# A minibinder against a Marinomonas cytochrome c5 family protein

The target was a cytochrome c5 family protein from Marinomonas, or possibly one domain of it.

Target sequence: MHSQAANADAPHNNQSTKPYKGRAVEQIYNTYCIACHMSGVAGAPRFGHAEDWQPHVDKGIEVLLEHVITGFKAMPPRGICSDCSDEELLHTIHYMIDQSQ

Starting minibinder, 92 residues: SFREFYRYMQSLPDEEREAEALKIKAIFIREFLESPGMKDTPEVRRLRRELERLDREFRRADRRGEASLEKAAEFAARFQEILERGVALMRQ

The site combined a helical stretch of the target, from Asn30 to Met38, with loops bearing Val41 and running from Gly71 to Asp83. Binder helix 1 lay against the latter loop, helix 4 covered the helical stretch, and helix 2 reached both.

All structures and binding outcomes here were predictions, with no experimental measurements behind them. Each variant was made from the best design so far, called the parent, and compared with it.

## The surface around target Ala35 and Met38

Leucine in place of Phe28, with arginine in place of Glu31, was predicted to destabilize the complex. On helix 2 of the parent, Phe28 had rested on target Cys36 and Pro76, and Glu31 on target Val41. The variant could not be placed reliably, and neither edit could be blamed alone.

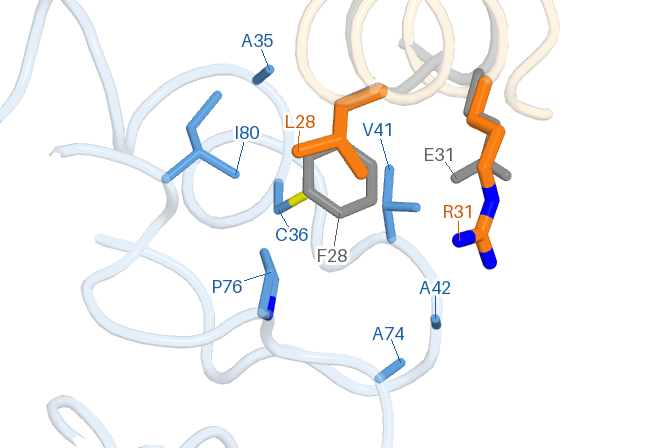
Leucine in place of Phe28 and arginine in place of Glu31 near target Cys36, Val41 and Pro76, with old side chains gray, new ones orange and target residues blue. Each close-up shows one of several predicted models, with close polar atoms joined by dashes; only those that persist from model to model count as bonds in the text.

Introducing tryptophan in place of Val87, on helix 4, lowered predicted binding. The valine had sat against target Ile34 and Met38. No dependable binding mode emerged, and the indole may have been too bulky for that spot.

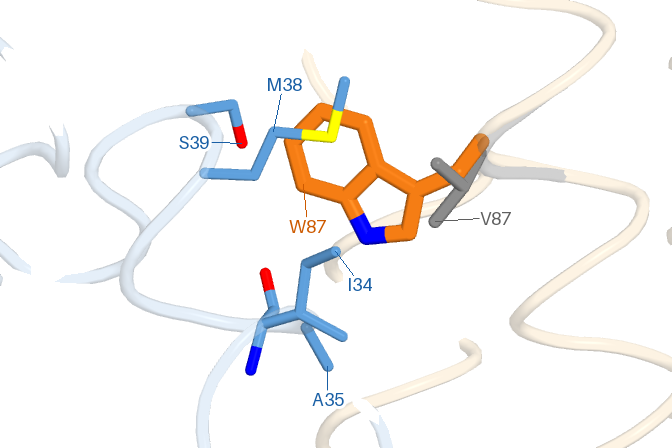
Tryptophan in place of Val87, overlaid on the parent's pose, near target Ile34 and Met38.

With isoleucine in place of Phe32, on helix 2, computed affinity declined from the parent's. The ring had covered target Ala35 and Met38. The new contacts were uncertain, but a shorter, branched side chain plausibly covered less of this nonpolar patch.

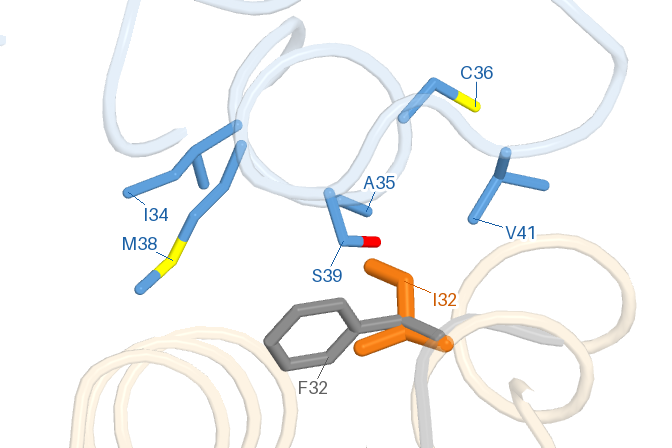
Isoleucine in place of Phe32, overlaid on the parent's pose, near target Ala35 and Met38.

## The target loop from Pro76 to Ser82

The binder with tryptophan in place of Phe5, on helix 1, was expected to bind about as avidly as the parent. The larger ring kept the contact with target Pro77 and also reached Pro76. That brought no evident gain, and phenylalanine stayed.

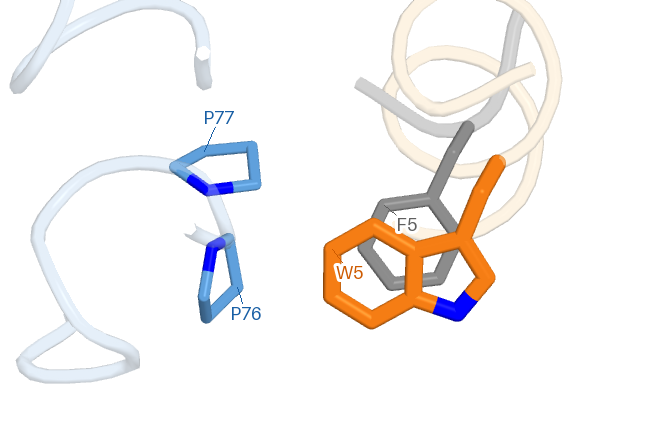
Tryptophan in place of Phe5, near target Pro76 and Pro77.

After glutamate was put in place of Ala21, on helix 2, predicted affinity was far higher. Alanine had only grazed target Ile80, whereas glutamate hydrogen-bonded to target Ser82. Binder Glu18 lost its own bond to that serine, so position 21 may have offered a carboxylate better geometry. This variant became the parent.

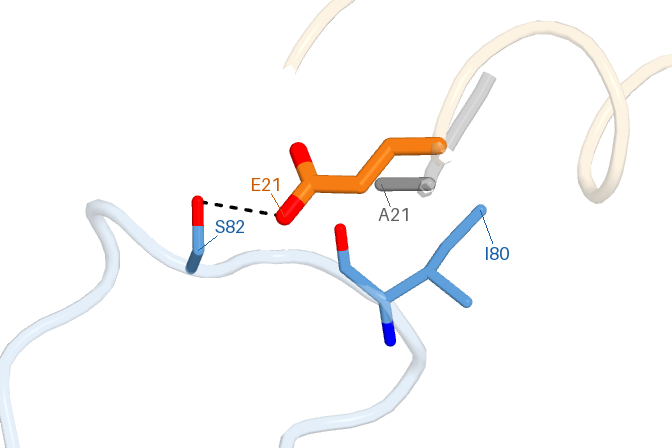
Glutamate in place of Ala21, near target Ile80 and Ser82.

## Along the target helix from Thr31

Serine in place of Lys25, on helix 2, was modelled as strongly unfavorable for binding. The lysine had hydrogen-bonded to the backbone of target Thr31. Serine was probably too short to span that gap, although the variant's placement was unresolved.

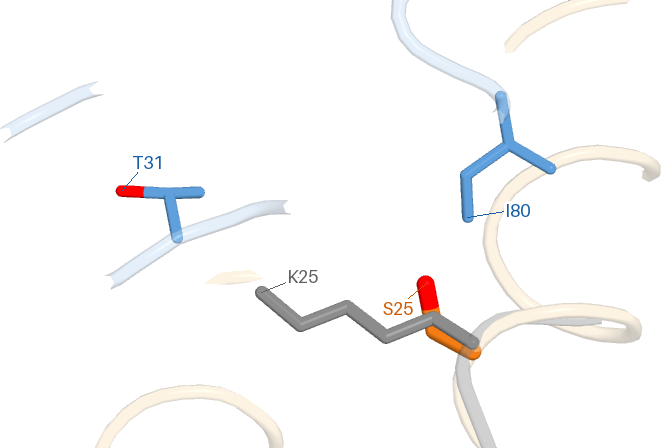
Serine in place of Lys25, overlaid on the parent's pose, near target Thr31 and Ile80.

Glycine in place of Phe32 greatly destabilized the modelled complex, leaving no trustworthy arrangement. It removed the ring that had lain on target Ala35 and Met38, and may also have loosened helix 2. Like isoleucine earlier, it suggested that this patch needed a broad side chain.

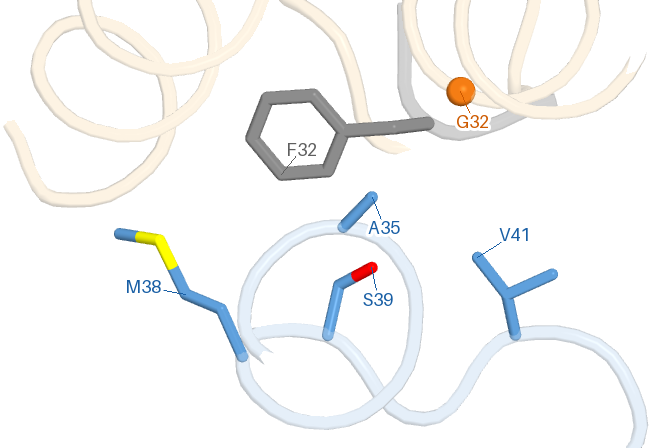
Glycine in place of Phe32, overlaid on the parent's pose, near target Ala35 and Met38.

Introducing arginine in place of Ser35 and alanine in place of Val87 sharply lowered predicted binding. Ser35, in a binder loop, had just brushed target Ser39 and Val41, while the valine had leaned on target Ile34 and Met38. Crowding by arginine or lost packing at alanine could have been responsible, but no reliable structure distinguished them.

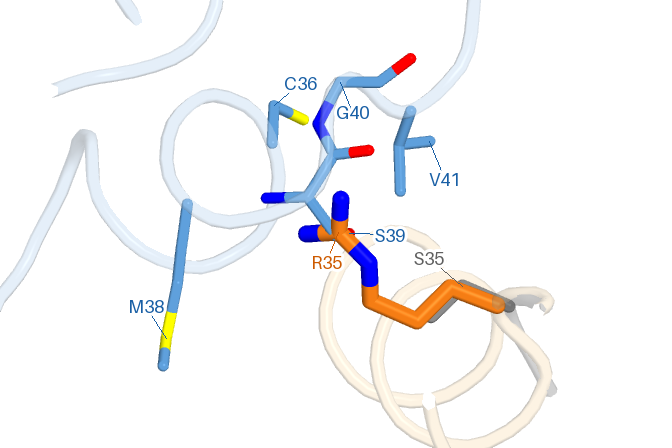
Arginine in place of Ser35, overlaid on the parent's pose, near target Ser39 and Val41.

Histidine in place of Lys25 brought a steep decline in computed affinity, and the binder's position became uncertain. Histidine can donate a hydrogen bond, but like serine it probably lacked lysine's reach to the backbone of target Thr31.

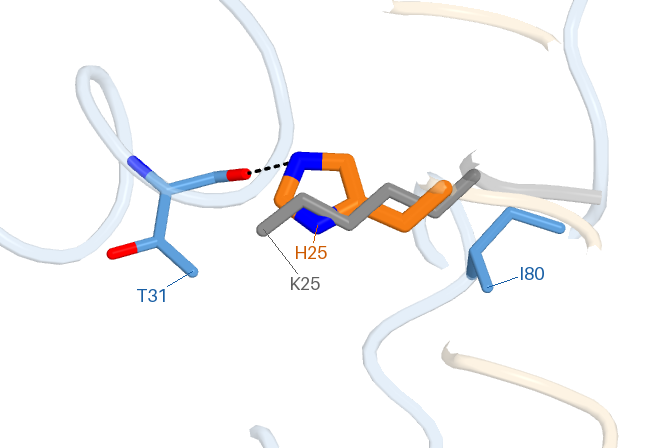
Histidine in place of Lys25, near target Thr31 and Ile80.

The binder with phenylalanine in place of Tyr6 and threonine in place of Leu83 was expected to bind far less avidly than the parent. The helix 1 tyrosine had met target Pro77, and the helix 4 leucine target Ile34 and Ala35. Small, polar threonine seemed ill suited to that nonpolar pair, but the new contacts were unknown and the edits were never separated.

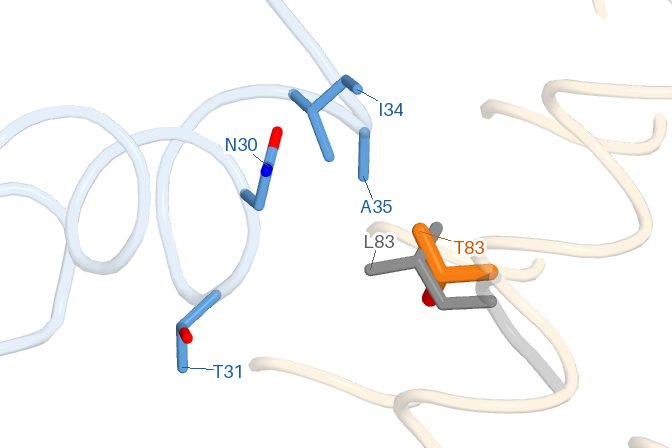
Threonine in place of Leu83, near target Ile34 and Ala35.

## The edge at target Ser82 and Asp83

After lysine was put in place of Glu18, on helix 2, predicted affinity was higher. The parent's Glu18 had no steady partner on the target, while lysine formed a salt bridge with target Asp83. A positive charge presumably suited this acidic neighbor better, and the edit was carried forward with Glu21.

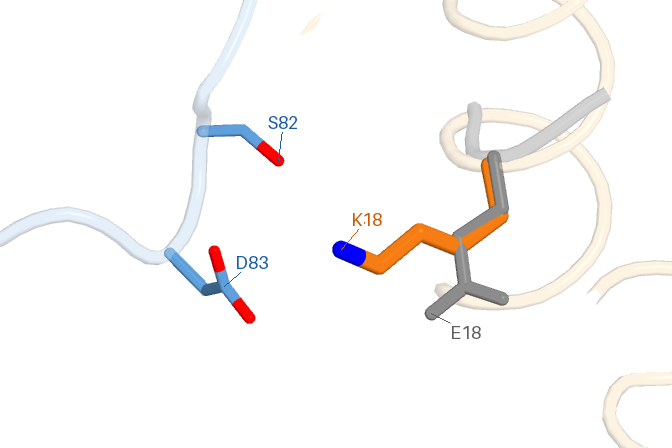
Lysine in place of Glu18, near target Ser82 and Asp83.

Leucine in place of Arg3, with phenylalanine in place of Glu21, was modelled as highly unfavorable for binding. The helix 1 arginine had scarcely reached target Thr70, whereas the glutamate had lain on target Ile80 and bonded to Ser82. Phenylalanine's ring cannot form that bond, a likely cause, though the edits came together and gave no settled structure.

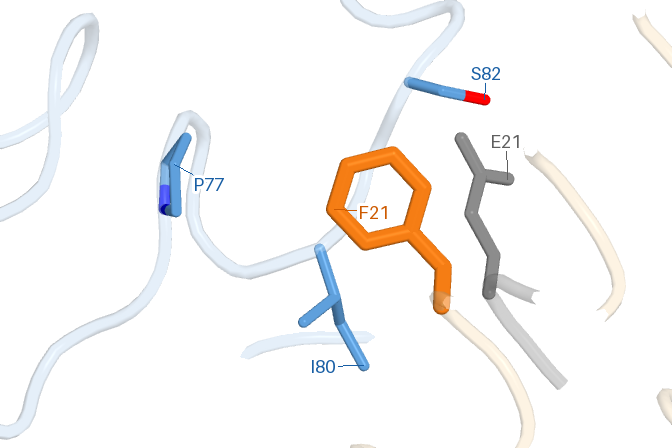
Phenylalanine in place of Glu21, near target Pro77, Ile80 and Ser82.

## The contact faces of binder helices 2 and 4

Lysine in place of Arg91, at the end of helix 4, left the predicted stability of the complex essentially unchanged. Both residues lay against target Met38, probably through the aliphatic stem they share. The parent kept arginine.

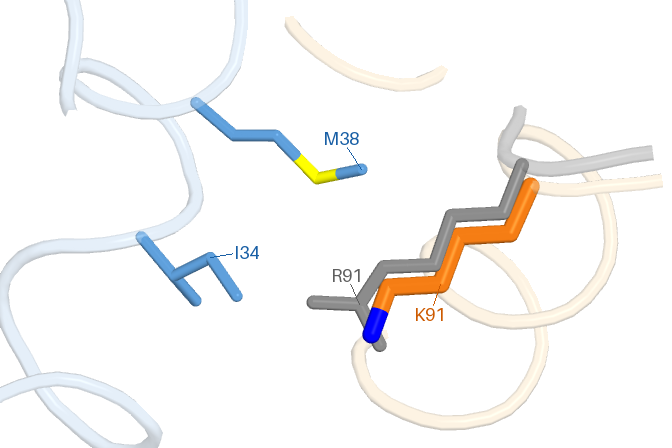
Lysine in place of Arg91, near target Ile34 and Met38.

Introducing tryptophan in place of Glu21 and tyrosine in place of Lys25 greatly lowered predicted binding. The original residues had hydrogen-bonded to target Ser82 and the Thr31 backbone, respectively. No convincing complex formed, perhaps because stiff rings could not stand in for flexible polar chains, but each edit's share was unknown.

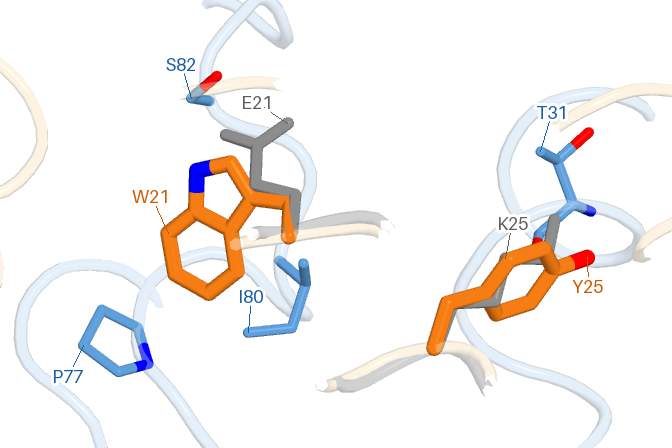
Tryptophan in place of Glu21 and tyrosine in place of Lys25, overlaid on the parent's pose, near target Thr31, Ile80 and Ser82.

With leucine in place of Val87, computed affinity fell far below the parent's, and the binding mode was unclear. Leucine is hydrophobic too, so this result and the earlier tryptophan suggested that target Ile34 and Met38 favored valine's compact shape.

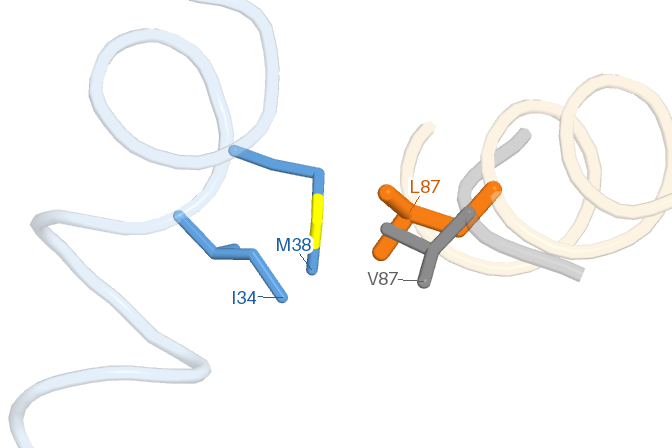
Leucine in place of Val87, near target Ile34 and Met38.

The binder with histidine in place of Gln80, on helix 4, was expected to bind much less avidly than the parent. Glutamine had hydrogen-bonded to the backbone of target Asn30 and rested on Thr31. The imidazole could not be positioned with confidence and may have failed to match the amide's geometry.

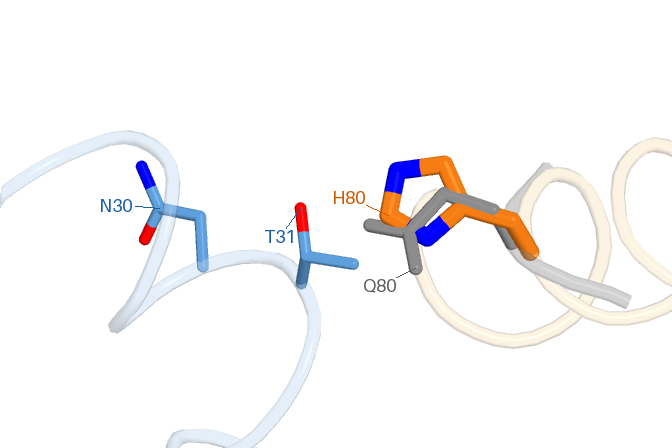
Histidine in place of Gln80, near target Asn30 and Thr31.

## The target loop from Gly71 to Ser82

After tryptophan was put in place of Arg17, on helix 2, predicted affinity was lower. The indole settled on target Ser82, which arginine had only skimmed, but binder Phe2 lost contact with target Gly71, Met75 and Pro77. The added bulk may have shifted helix 1.

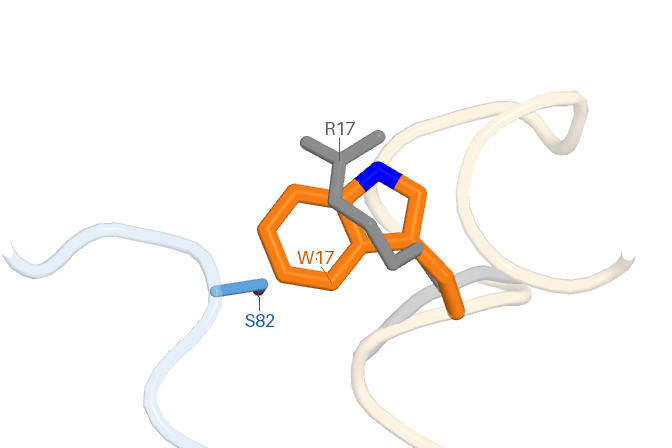
Tryptophan in place of Arg17, near target Ser82.

Asparagine in place of Phe2, with alanine in place of Glu31, was modelled as favorable for binding. The helix 1 ring had spread over target Gly71 and Lys73 through Pro77. Asparagine kept the Gly71 contact and hydrogen-bonded to the Lys73 backbone, while alanine, like the glutamate, touched target Val41. An amide may have suited the loop's backbone, or alanine the nonpolar valine. Neither edit was isolated, and both were kept.

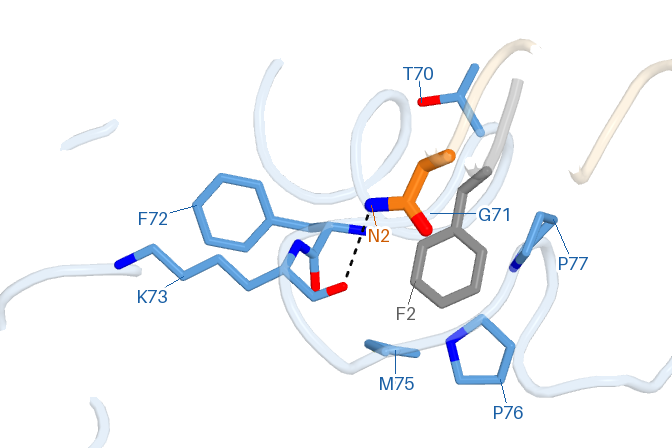
Asparagine in place of Phe2, near target Gly71, Lys73 and Pro77.

## The whole interface

The best design carried Asn2, Lys18, Glu21 and Ala31, and was predicted to bind far better than the start. Its interface was modelled with confidence, although the salt bridge from binder Lys18 to target Asp83 was not among its steady contacts.

Final sequence: SNREFYRYMQSLPDEERKAEELKIKAIFIRAFLESPGMKDTPEVRRLRRELERLDREFRRADRRGEASLEKAAEFAARFQEILERGVALMRQ

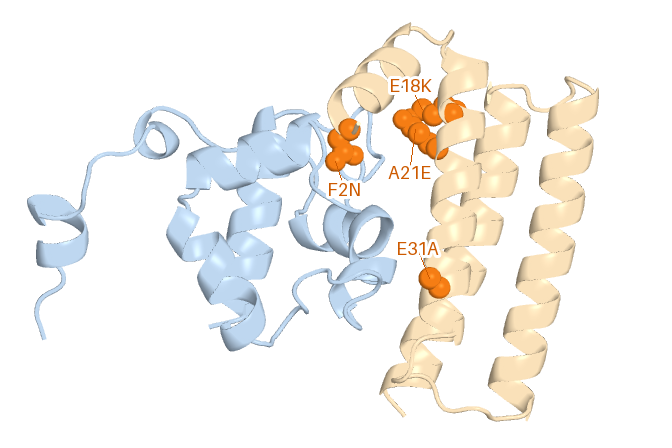
The final complex, with the target pale blue, the binder pale orange and side chains that differ from the start as orange spheres.

The predictions favored a nonpolar center, with binder Phe32 over target Ala35 and Met38 and a compact Val87 against target Ile34 and Met38. Binder Phe28 and Leu83 also lay in this center, but were only changed alongside other residues.

Around it, they favored long, flexible hydrogen-bonding side chains on the binder: Glu21 for target Ser82, Lys25 for the target's Thr31 backbone and Gln80 for its Asn30 backbone. Lysine was preferred to glutamate at binder position 18, and Asn2 and Ala31 were favored as a pair. Binder positions 5 and 91 tolerated similar residues. The models argued against shrinking binder Phe32, enlarging Val87, shortening Lys25, or putting aromatic rings at binder positions 17, 21, 25 and 80.